# Reshaping a nanobody interface against a Lactobacillus DUF1659 protein

The starting design was a 122-residue nanobody modelled against a DUF1659 domain-containing protein from Lactobacillus. All structures and outcomes here were computed predictions, and real binding may differ.

Target sequence: MKTNLVEQSVKFGFSGAKYKDNLKERTFKNLKLDADAQKVAQVGRALSTLQKDDGLQSAMLIQHHELELDANE

Starting nanobody: QVQLQESGGGLVQAGGSLRLSCAASGTIYRILLMGWYRQAPGKEREFVATILDDGDTDYADSVKGRFTISRDNAKNTVYLQMNSLKPEDTAVYYCAVLDLLRVTGFSAKPYWGQGTQVTVSS

Predicted complex (target, then binder):
Amino acid sequence: MKTNLVEQSVKFGFSGAKYKDNLKERTFKNLKLDADAQKVAQVGRALSTLQKDDGLQSAMLIQHHELELDANE
Amino acid sequence: QVQLQESGGGLVQAGGSLRLSCAASGTIYRILLMGWYRQAPGKEREFVATILDDGDTDYADSVKGRFTISRDNAKNTVYLQMNSLKPEDTAVYYCAVLDLLRVTGFSAKPYWGQGTQVTVSS
Repeated sequence: MKTNLVEQSVKFGFSGAKYKDNLKERTFKNLKLDADAQKVAQVGRALSTLQKDDGLQSAMLIQHHELELDANE
Repeated sequence: QVQLQESGGGLVQAGGSLRLSCAASGTIYRILLMGWYRQAPGKEREFVATILDDGDTDYADSVKGRFTISRDNAKNTVYLQMNSLKPEDTAVYYCAVLDLLRVTGFSAKPYWGQGTQVTVSS
């Protein structure tokens, strides 16, 4: 059975004393489907670097795959 | 390519106000962050304020209550309203933009403007 990636999002966890419980999670939907995980992590680091007293703690890719149904199955 | 055009700097007396603008143009997909940074002579560039695509804002402690960042998503423009200006606010102000499109085949580095001078006299 063949599968197709049809949607991709990322959830970043940012650390910093300015955040409640020192953690802020942010989700960015509709990433390009060819987005490479290393490049996505670089976006999270760039976001953190551009903000005051911030660090990138975690990143999670969220992917939706559509199943290709075979007409004989 | 994204091009950034800053405007609104100038000379103002202490206690006065200025409004900076930075318009982003070119090939834009989704701007995740727009921000303002400043550099005084002989000092490193420092954080002033940021606004994210969901409207969430953050400010340097030295400008809280005096400066307000905002954005117009239809115009891809960020603003910095600077009130109660002090001589220590004198600097070149730079805008920065992080666009999501650069992830998919390019560096995740932000775009930077050329800067606009703000001078606050006593």

Residues are numbered sequentially along each chain, not by an antibody scheme. The nanobody used all three of its binding loops (CDRs) and part of its framework. CDR1 lay against target F28, K29 and N30 and reached the helix carrying L47 and L50. CDR3 covered more of that helix, while framework Y37 and W112 closed around target L50. In CDR2, D54 and D56 formed salt bridges with target R26, and D58 with target K18.

Each step made one or more swaps in the parent, the best design up to that point.

## CDR1 and the strand around target K29

Step 1, R30->W, was predicted to be tolerated, with no real gain or loss. In CDR1, R30 had hydrogen-bonded to the backbone of target K29, whereas tryptophan only grazed that residue. The bond therefore seemed to contribute little. The parent was kept.

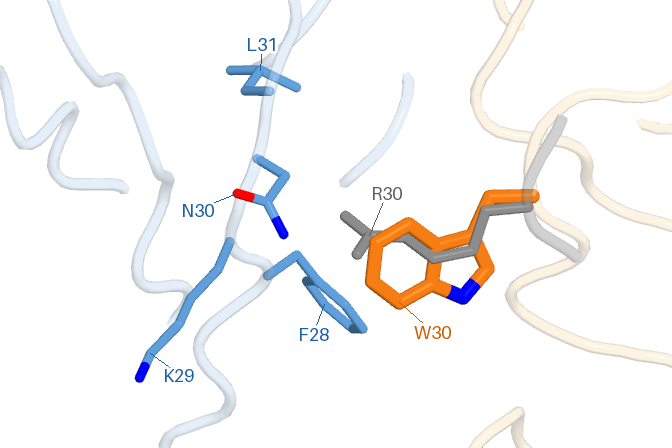
R30->W beside target F28, K29 and N30, with the old side chain gray, the new one orange and target residues blue. These views use one predicted model apiece and draw its polar contacts as dashes; the description keeps to bonds found in a majority of the models.

Step 2 combined R30->G/L98->I/F106->L and was predicted to be damaging. Glycine made no lasting contact, and neighbouring Y29 lost its hydrogen bond to the backbone of target N30. In CDR3, I98 still met target A46, L47 and L50, and position 106 still only brushed target K39. A more flexible CDR1 or a poorer fit of the branched isoleucine could have been responsible, but the swaps were not separated.

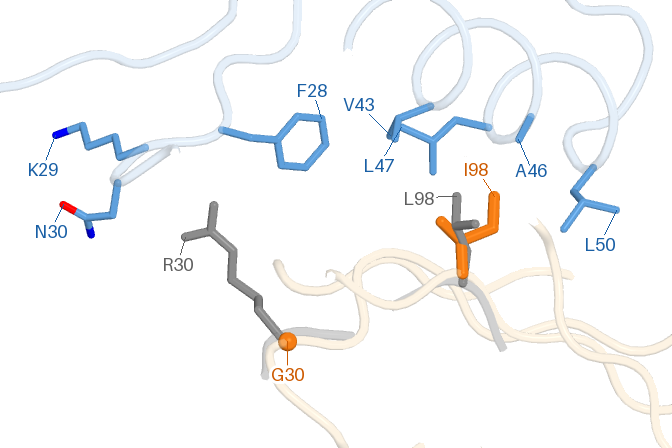
L98->I and R30->G, with target K29, N30, A46, L47 and L50.

## CDR2 and the basic patch

The prediction for step 3, L52->T/D56->R, was damaging. Threonine kept the contact with target R26 and added F28. Arginine, however, replaced a salt bridge to target R26 with a hydrogen bond to the backbone of target T27, and binder Y59 and D61 lost their links to target K52. Bringing positive charge to an already basic surface was a plausible cause.

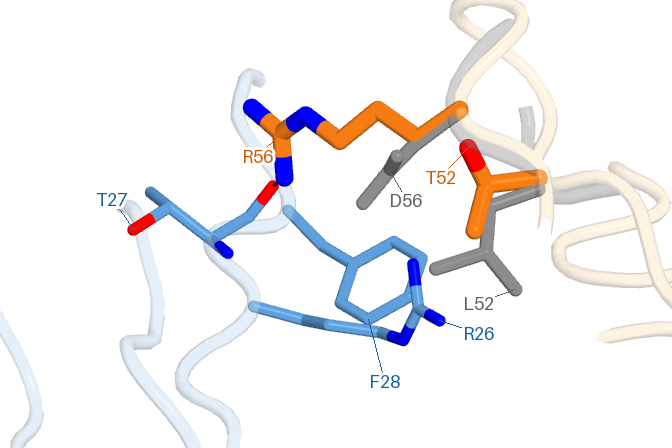
D56->R and L52->T near target R26, T27 and F28, with the old binder laid onto the new pose.

In step 4, L52->R/D58->R/L98->N was predicted to be severely damaging. The variant could not be placed reliably on the target, so only the old contacts offered clues. L52 had rested on target R26, D58 had paired with target K18, and L98 had covered target A46, L47 and L50. The arginines probably faced repulsion, while polar asparagine was a poor match for a nonpolar helix face.

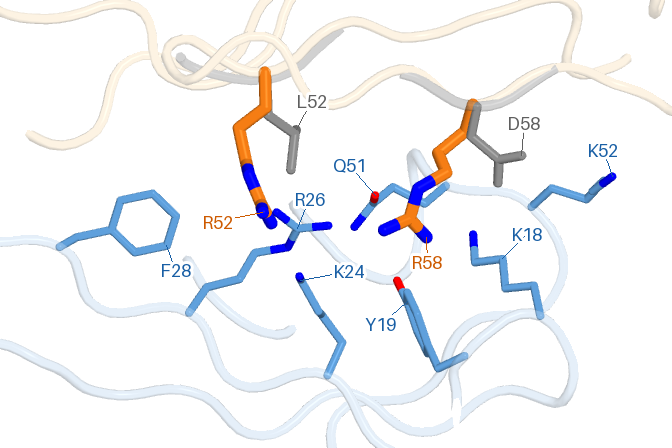
D58->R and L52->R laid onto the earlier design's pose, near target K18, R26 and K52.

## Between target F28 and the helix

Step 5 introduced Y29->H/L32->D, a pair predicted to be damaging. Histidine did not keep the tyrosine's hydrogen bond to target N30. L32 had spanned target F28 and L47, but aspartate touched only F28. A charged group is costly to strip of water, which may explain why it did not suit this oily spot. The starting design remained the parent.

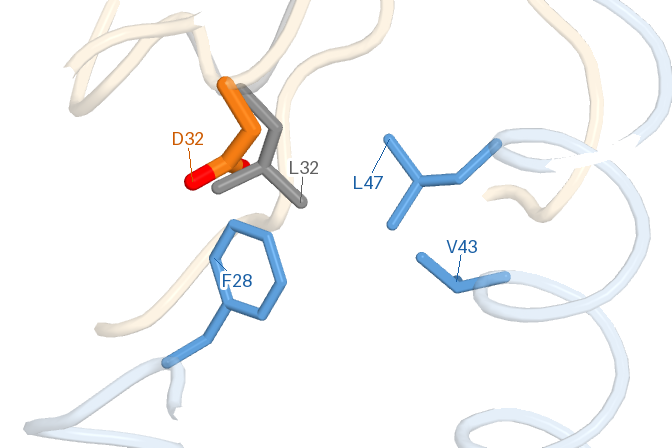
L32->D with target F28, V43 and L47.

Step 6 introduced L32->V/D56->N/P110->I, which was predicted to be advantageous and became the parent. The smaller valine still reached target F28 and L47. In CDR3, proline had packed against target L50, and isoleucine covered A46 as well.

N56 gave up the salt bridge to target R26, but binder D53 took up that partner and D54 gained target K24. Binder Y29 and R30 lost their hydrogen bonds to the target backbone, and R30 came close to the similarly charged target R26. Broader helix coverage and rearranged salt bridges may have outweighed those costs, though no single swap could be credited.

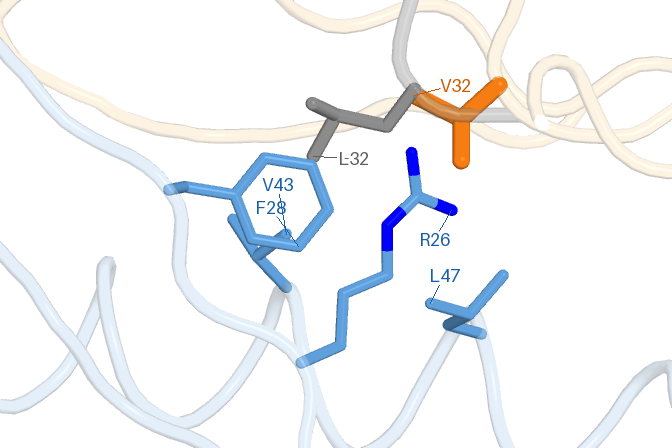
L32->V with target R26, F28, V43 and L47.

For step 7, V32->L/L98->F/I110->Q, the predicted effect was strongly damaging. The restored leucine reached target F28 but not L47, and glutamine kept target L50 but lost A46. F98 added target V43 to its contacts, yet framework Y37 stopped packing against target L50. The bulky ring may have disturbed its neighbours, or the polar glutamine may have weakened the helix contact.

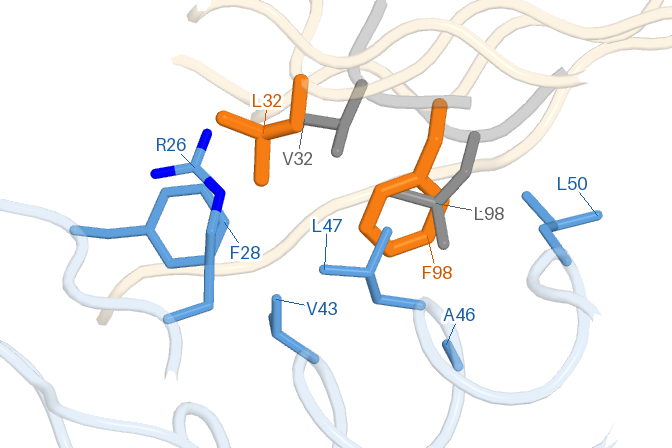
L98->F and V32->L among target F28, V43, A46, L47 and L50.

I110->W, alone in step 8, was predicted to be severely damaging. Isoleucine had fitted against target A46 and L50, whereas the tryptophan variant had no dependable binding arrangement. Both side chains are hydrophobic, so size or shape was the likelier problem.

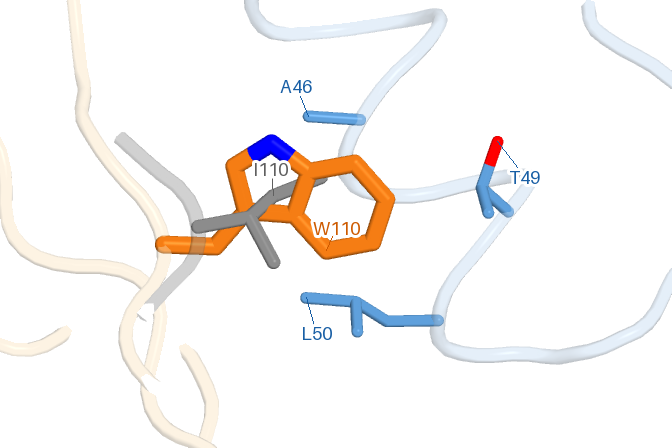
I110->W beside target A46, T49 and L50.

## CDR3 and the target's nonpolar surface

Step 9 made the single swap F106->Y, predicted to be strongly damaging. F106 had hardly met the target in the starting design, but in the parent from step 6 it nestled among target V10, F12, F28, L31, V40 and V43. Tyrosine instead lay against target L31, K32 and A35, hydrogen-bonding to the backbone of N30 and K32, and the nanobody shifted. Its hydroxyl probably could not be accommodated in the nonpolar pocket, and the new bonds did not make up for the lost burial.

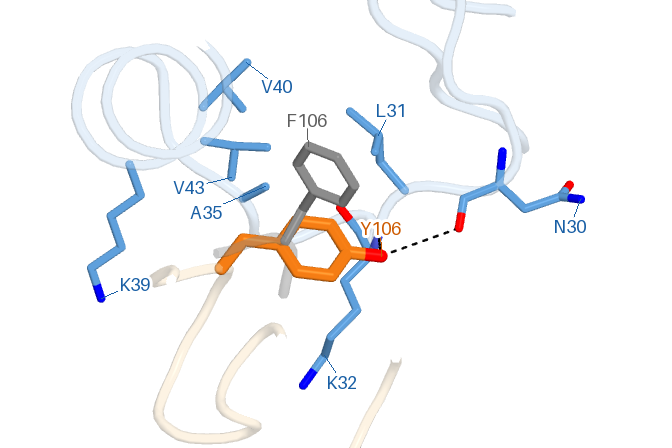
F106->Y with target N30, L31, K32 and A35.

Step 10, R102->Y/V103->D/S107->G, came out as damaging in the prediction. Position 102 traded a hydrogen bond to the backbone of target N30 for one to K29, and packed against target N30 and L31. Position 103 lost its backbone hydrogen bond to target K32. Position 107 only skimmed target K39 and V43 before and after. These contacts alone did not identify the culprit.

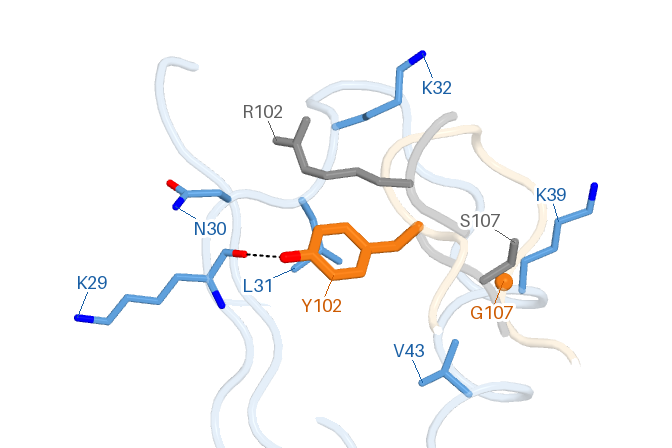
R102->Y and S107->G near target K29, N30, L31, K39 and V43.

In step 11, F106->N was predicted to be damaging. Asparagine left the pocket that phenylalanine had filled and merely grazed target K39, while binder V32 lost target L47. Together with the tyrosine result, this suggested that the pocket called for a large, wholly nonpolar side chain.

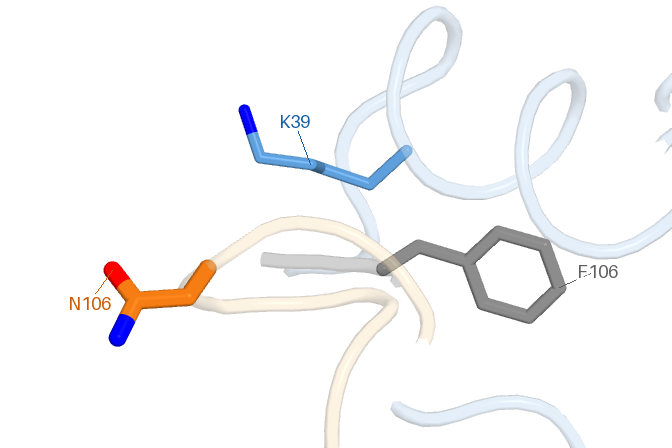
F106->N near target K39, with the old binder laid onto the new pose.

The pair in step 12, T50->Q/I110->L, was predicted to be severely damaging. No trustworthy placement emerged. Binder T50, in CDR2, had lightly touched target L50, and I110 had covered target A46 and L50. The longer glutamine may have crowded that region, or leucine's different branching may have spoiled the fit. The step 6 design remained the parent.

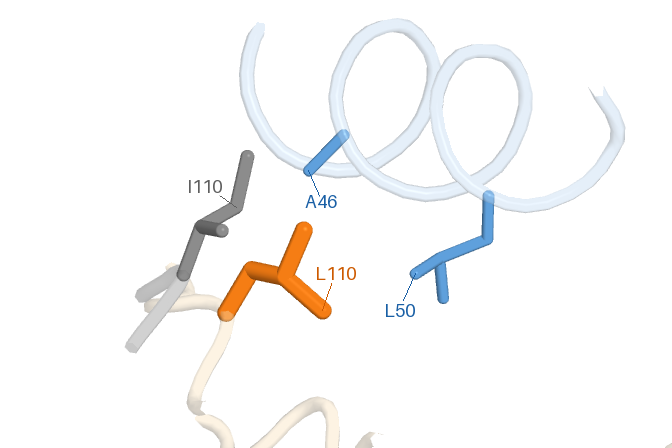
I110->L beside target A46 and L50.

## CDR3 along the loop at target N30 to K32

Step 13 tried R102->Y by itself, and the swap was predicted to be advantageous. Arginine's hydrogen bond to the backbone of target N30 gave way to ring packing against that residue, and binder G105 gained a backbone-to-backbone hydrogen bond with target K32. The tyrosine may have helped CDR3 settle along the target loop. This variant became the parent.

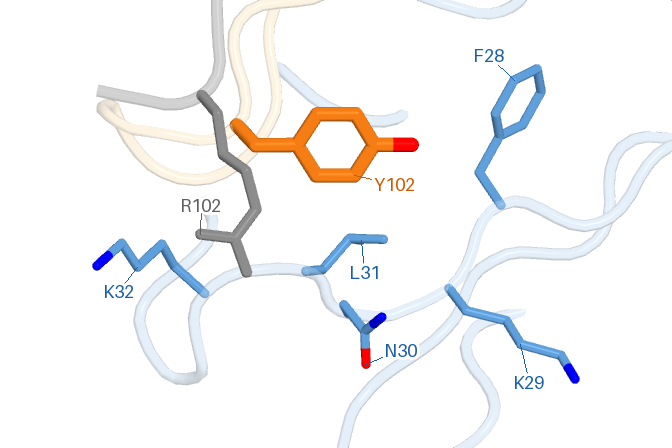
R102->Y with target K29, N30, L31 and K32.

Adding V103->D in step 14 was predicted to be tolerated but essentially neutral, and it was not kept. Valine and aspartate alike only brushed target K32. This variant differed from that of step 10 solely in having serine at 107, which pointed to S107->G as the earlier liability. Since that serine made little contact, its role may have been to hold the loop's shape.

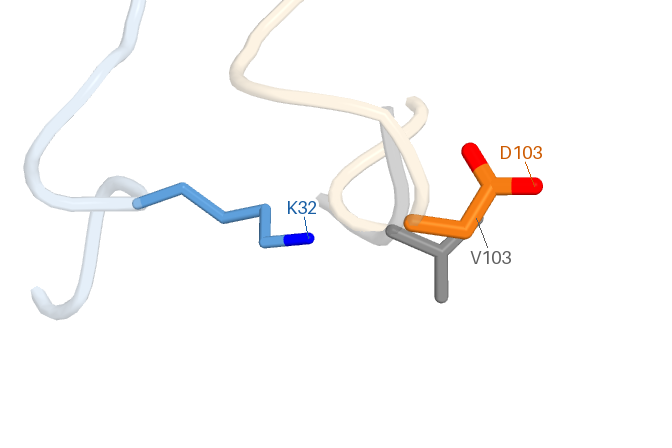
V103->D beside target K32.

## CDR1 and CDR2 around target R26

Step 15, L52->M/G105->S, was predicted to be damaging. L52 had packed against target Q51, whereas methionine made only glancing contact with target R26, L47 and Q51. Serine lost glycine's backbone bond to target K32, and binder D58 lost a salt bridge to target K52. Glycine allows backbone angles that other residues resist, which may have mattered here, although either swap could have done the harm.

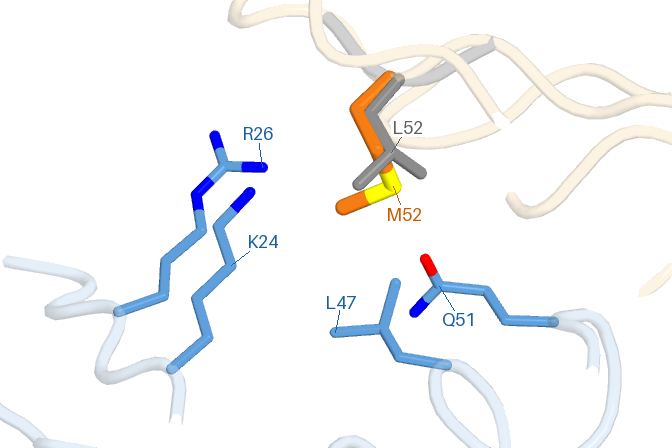
L52->M among target K24, R26, L47 and Q51.

Step 16, R30->H/T57->I, was predicted to be advantageous, and both swaps were kept. R30 had packed against target F28 but also sat near the positive target R26. Histidine made no persistent contact, and neither did CDR2 position 57 before or after. Binder D54 gained packing and a salt bridge with target R26, and D58 gained packing against target K52, while Y102 lost its packing against target N30. Relief of charge repulsion was a reasonable explanation, but an indirect effect of I57 could not be excluded.

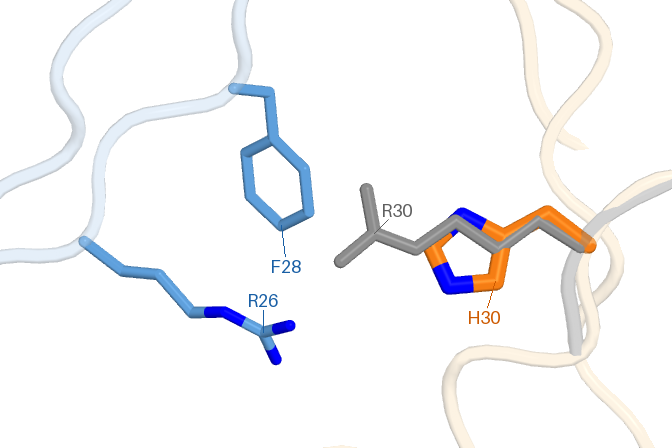
R30->H with target R26 and F28.

## The whole interface

The step 16 design was the best overall. It carried R30->H/L32->V/D56->N/T57->I/R102->Y/P110->I and was predicted to be far better than the start, with a confidently modelled interface.

Final nanobody: QVQLQESGGGLVQAGGSLRLSCAASGTIYHIVLMGWYRQAPGKEREFVATILDDGNIDYADSVKGRFTISRDNAKNTVYLQMNSLKPEDTAVYYCAVLDLLYVTGFSAKIYWGQGTQVTVSS

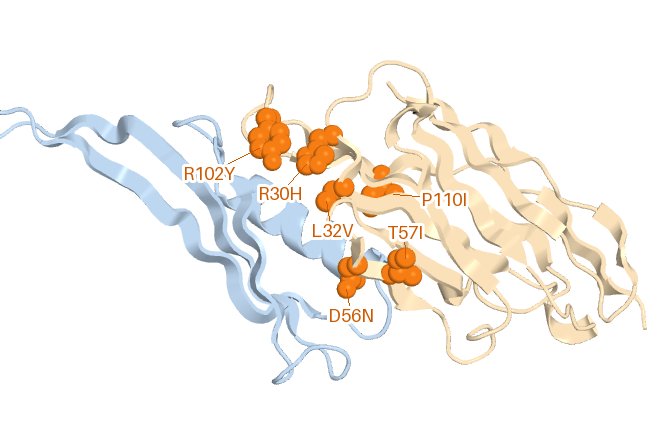
The final complex, with the target pale blue, the binder pale orange and side chains that differ from the start as orange spheres.

The predictions favored a closely fitted hydrophobic centre. Binder F106 filled the target's nonpolar pocket, V32 bridged target F28 and L47, and binder L33, L98 and I110 covered the helix, with Y37 and W112 around target L50. Position 106 did best with phenylalanine, and positions 32, 98 and 110 with moderately sized aliphatic side chains.

Around that centre, they favored acidic residues at binder positions 53, 54, 58 and 61, facing target K18, K24, R26 and K52. In CDR3, they preferred tyrosine at 102 and serine at 107, with G105 bonding to the backbone of target K32.

By these predictions, the changes to avoid were a polar group at 106, tryptophan at 110 and glycine at 107. Evidence from combined swaps also argued against polar residues in the hydrophobic centre and against positive charge facing the target's basic patch.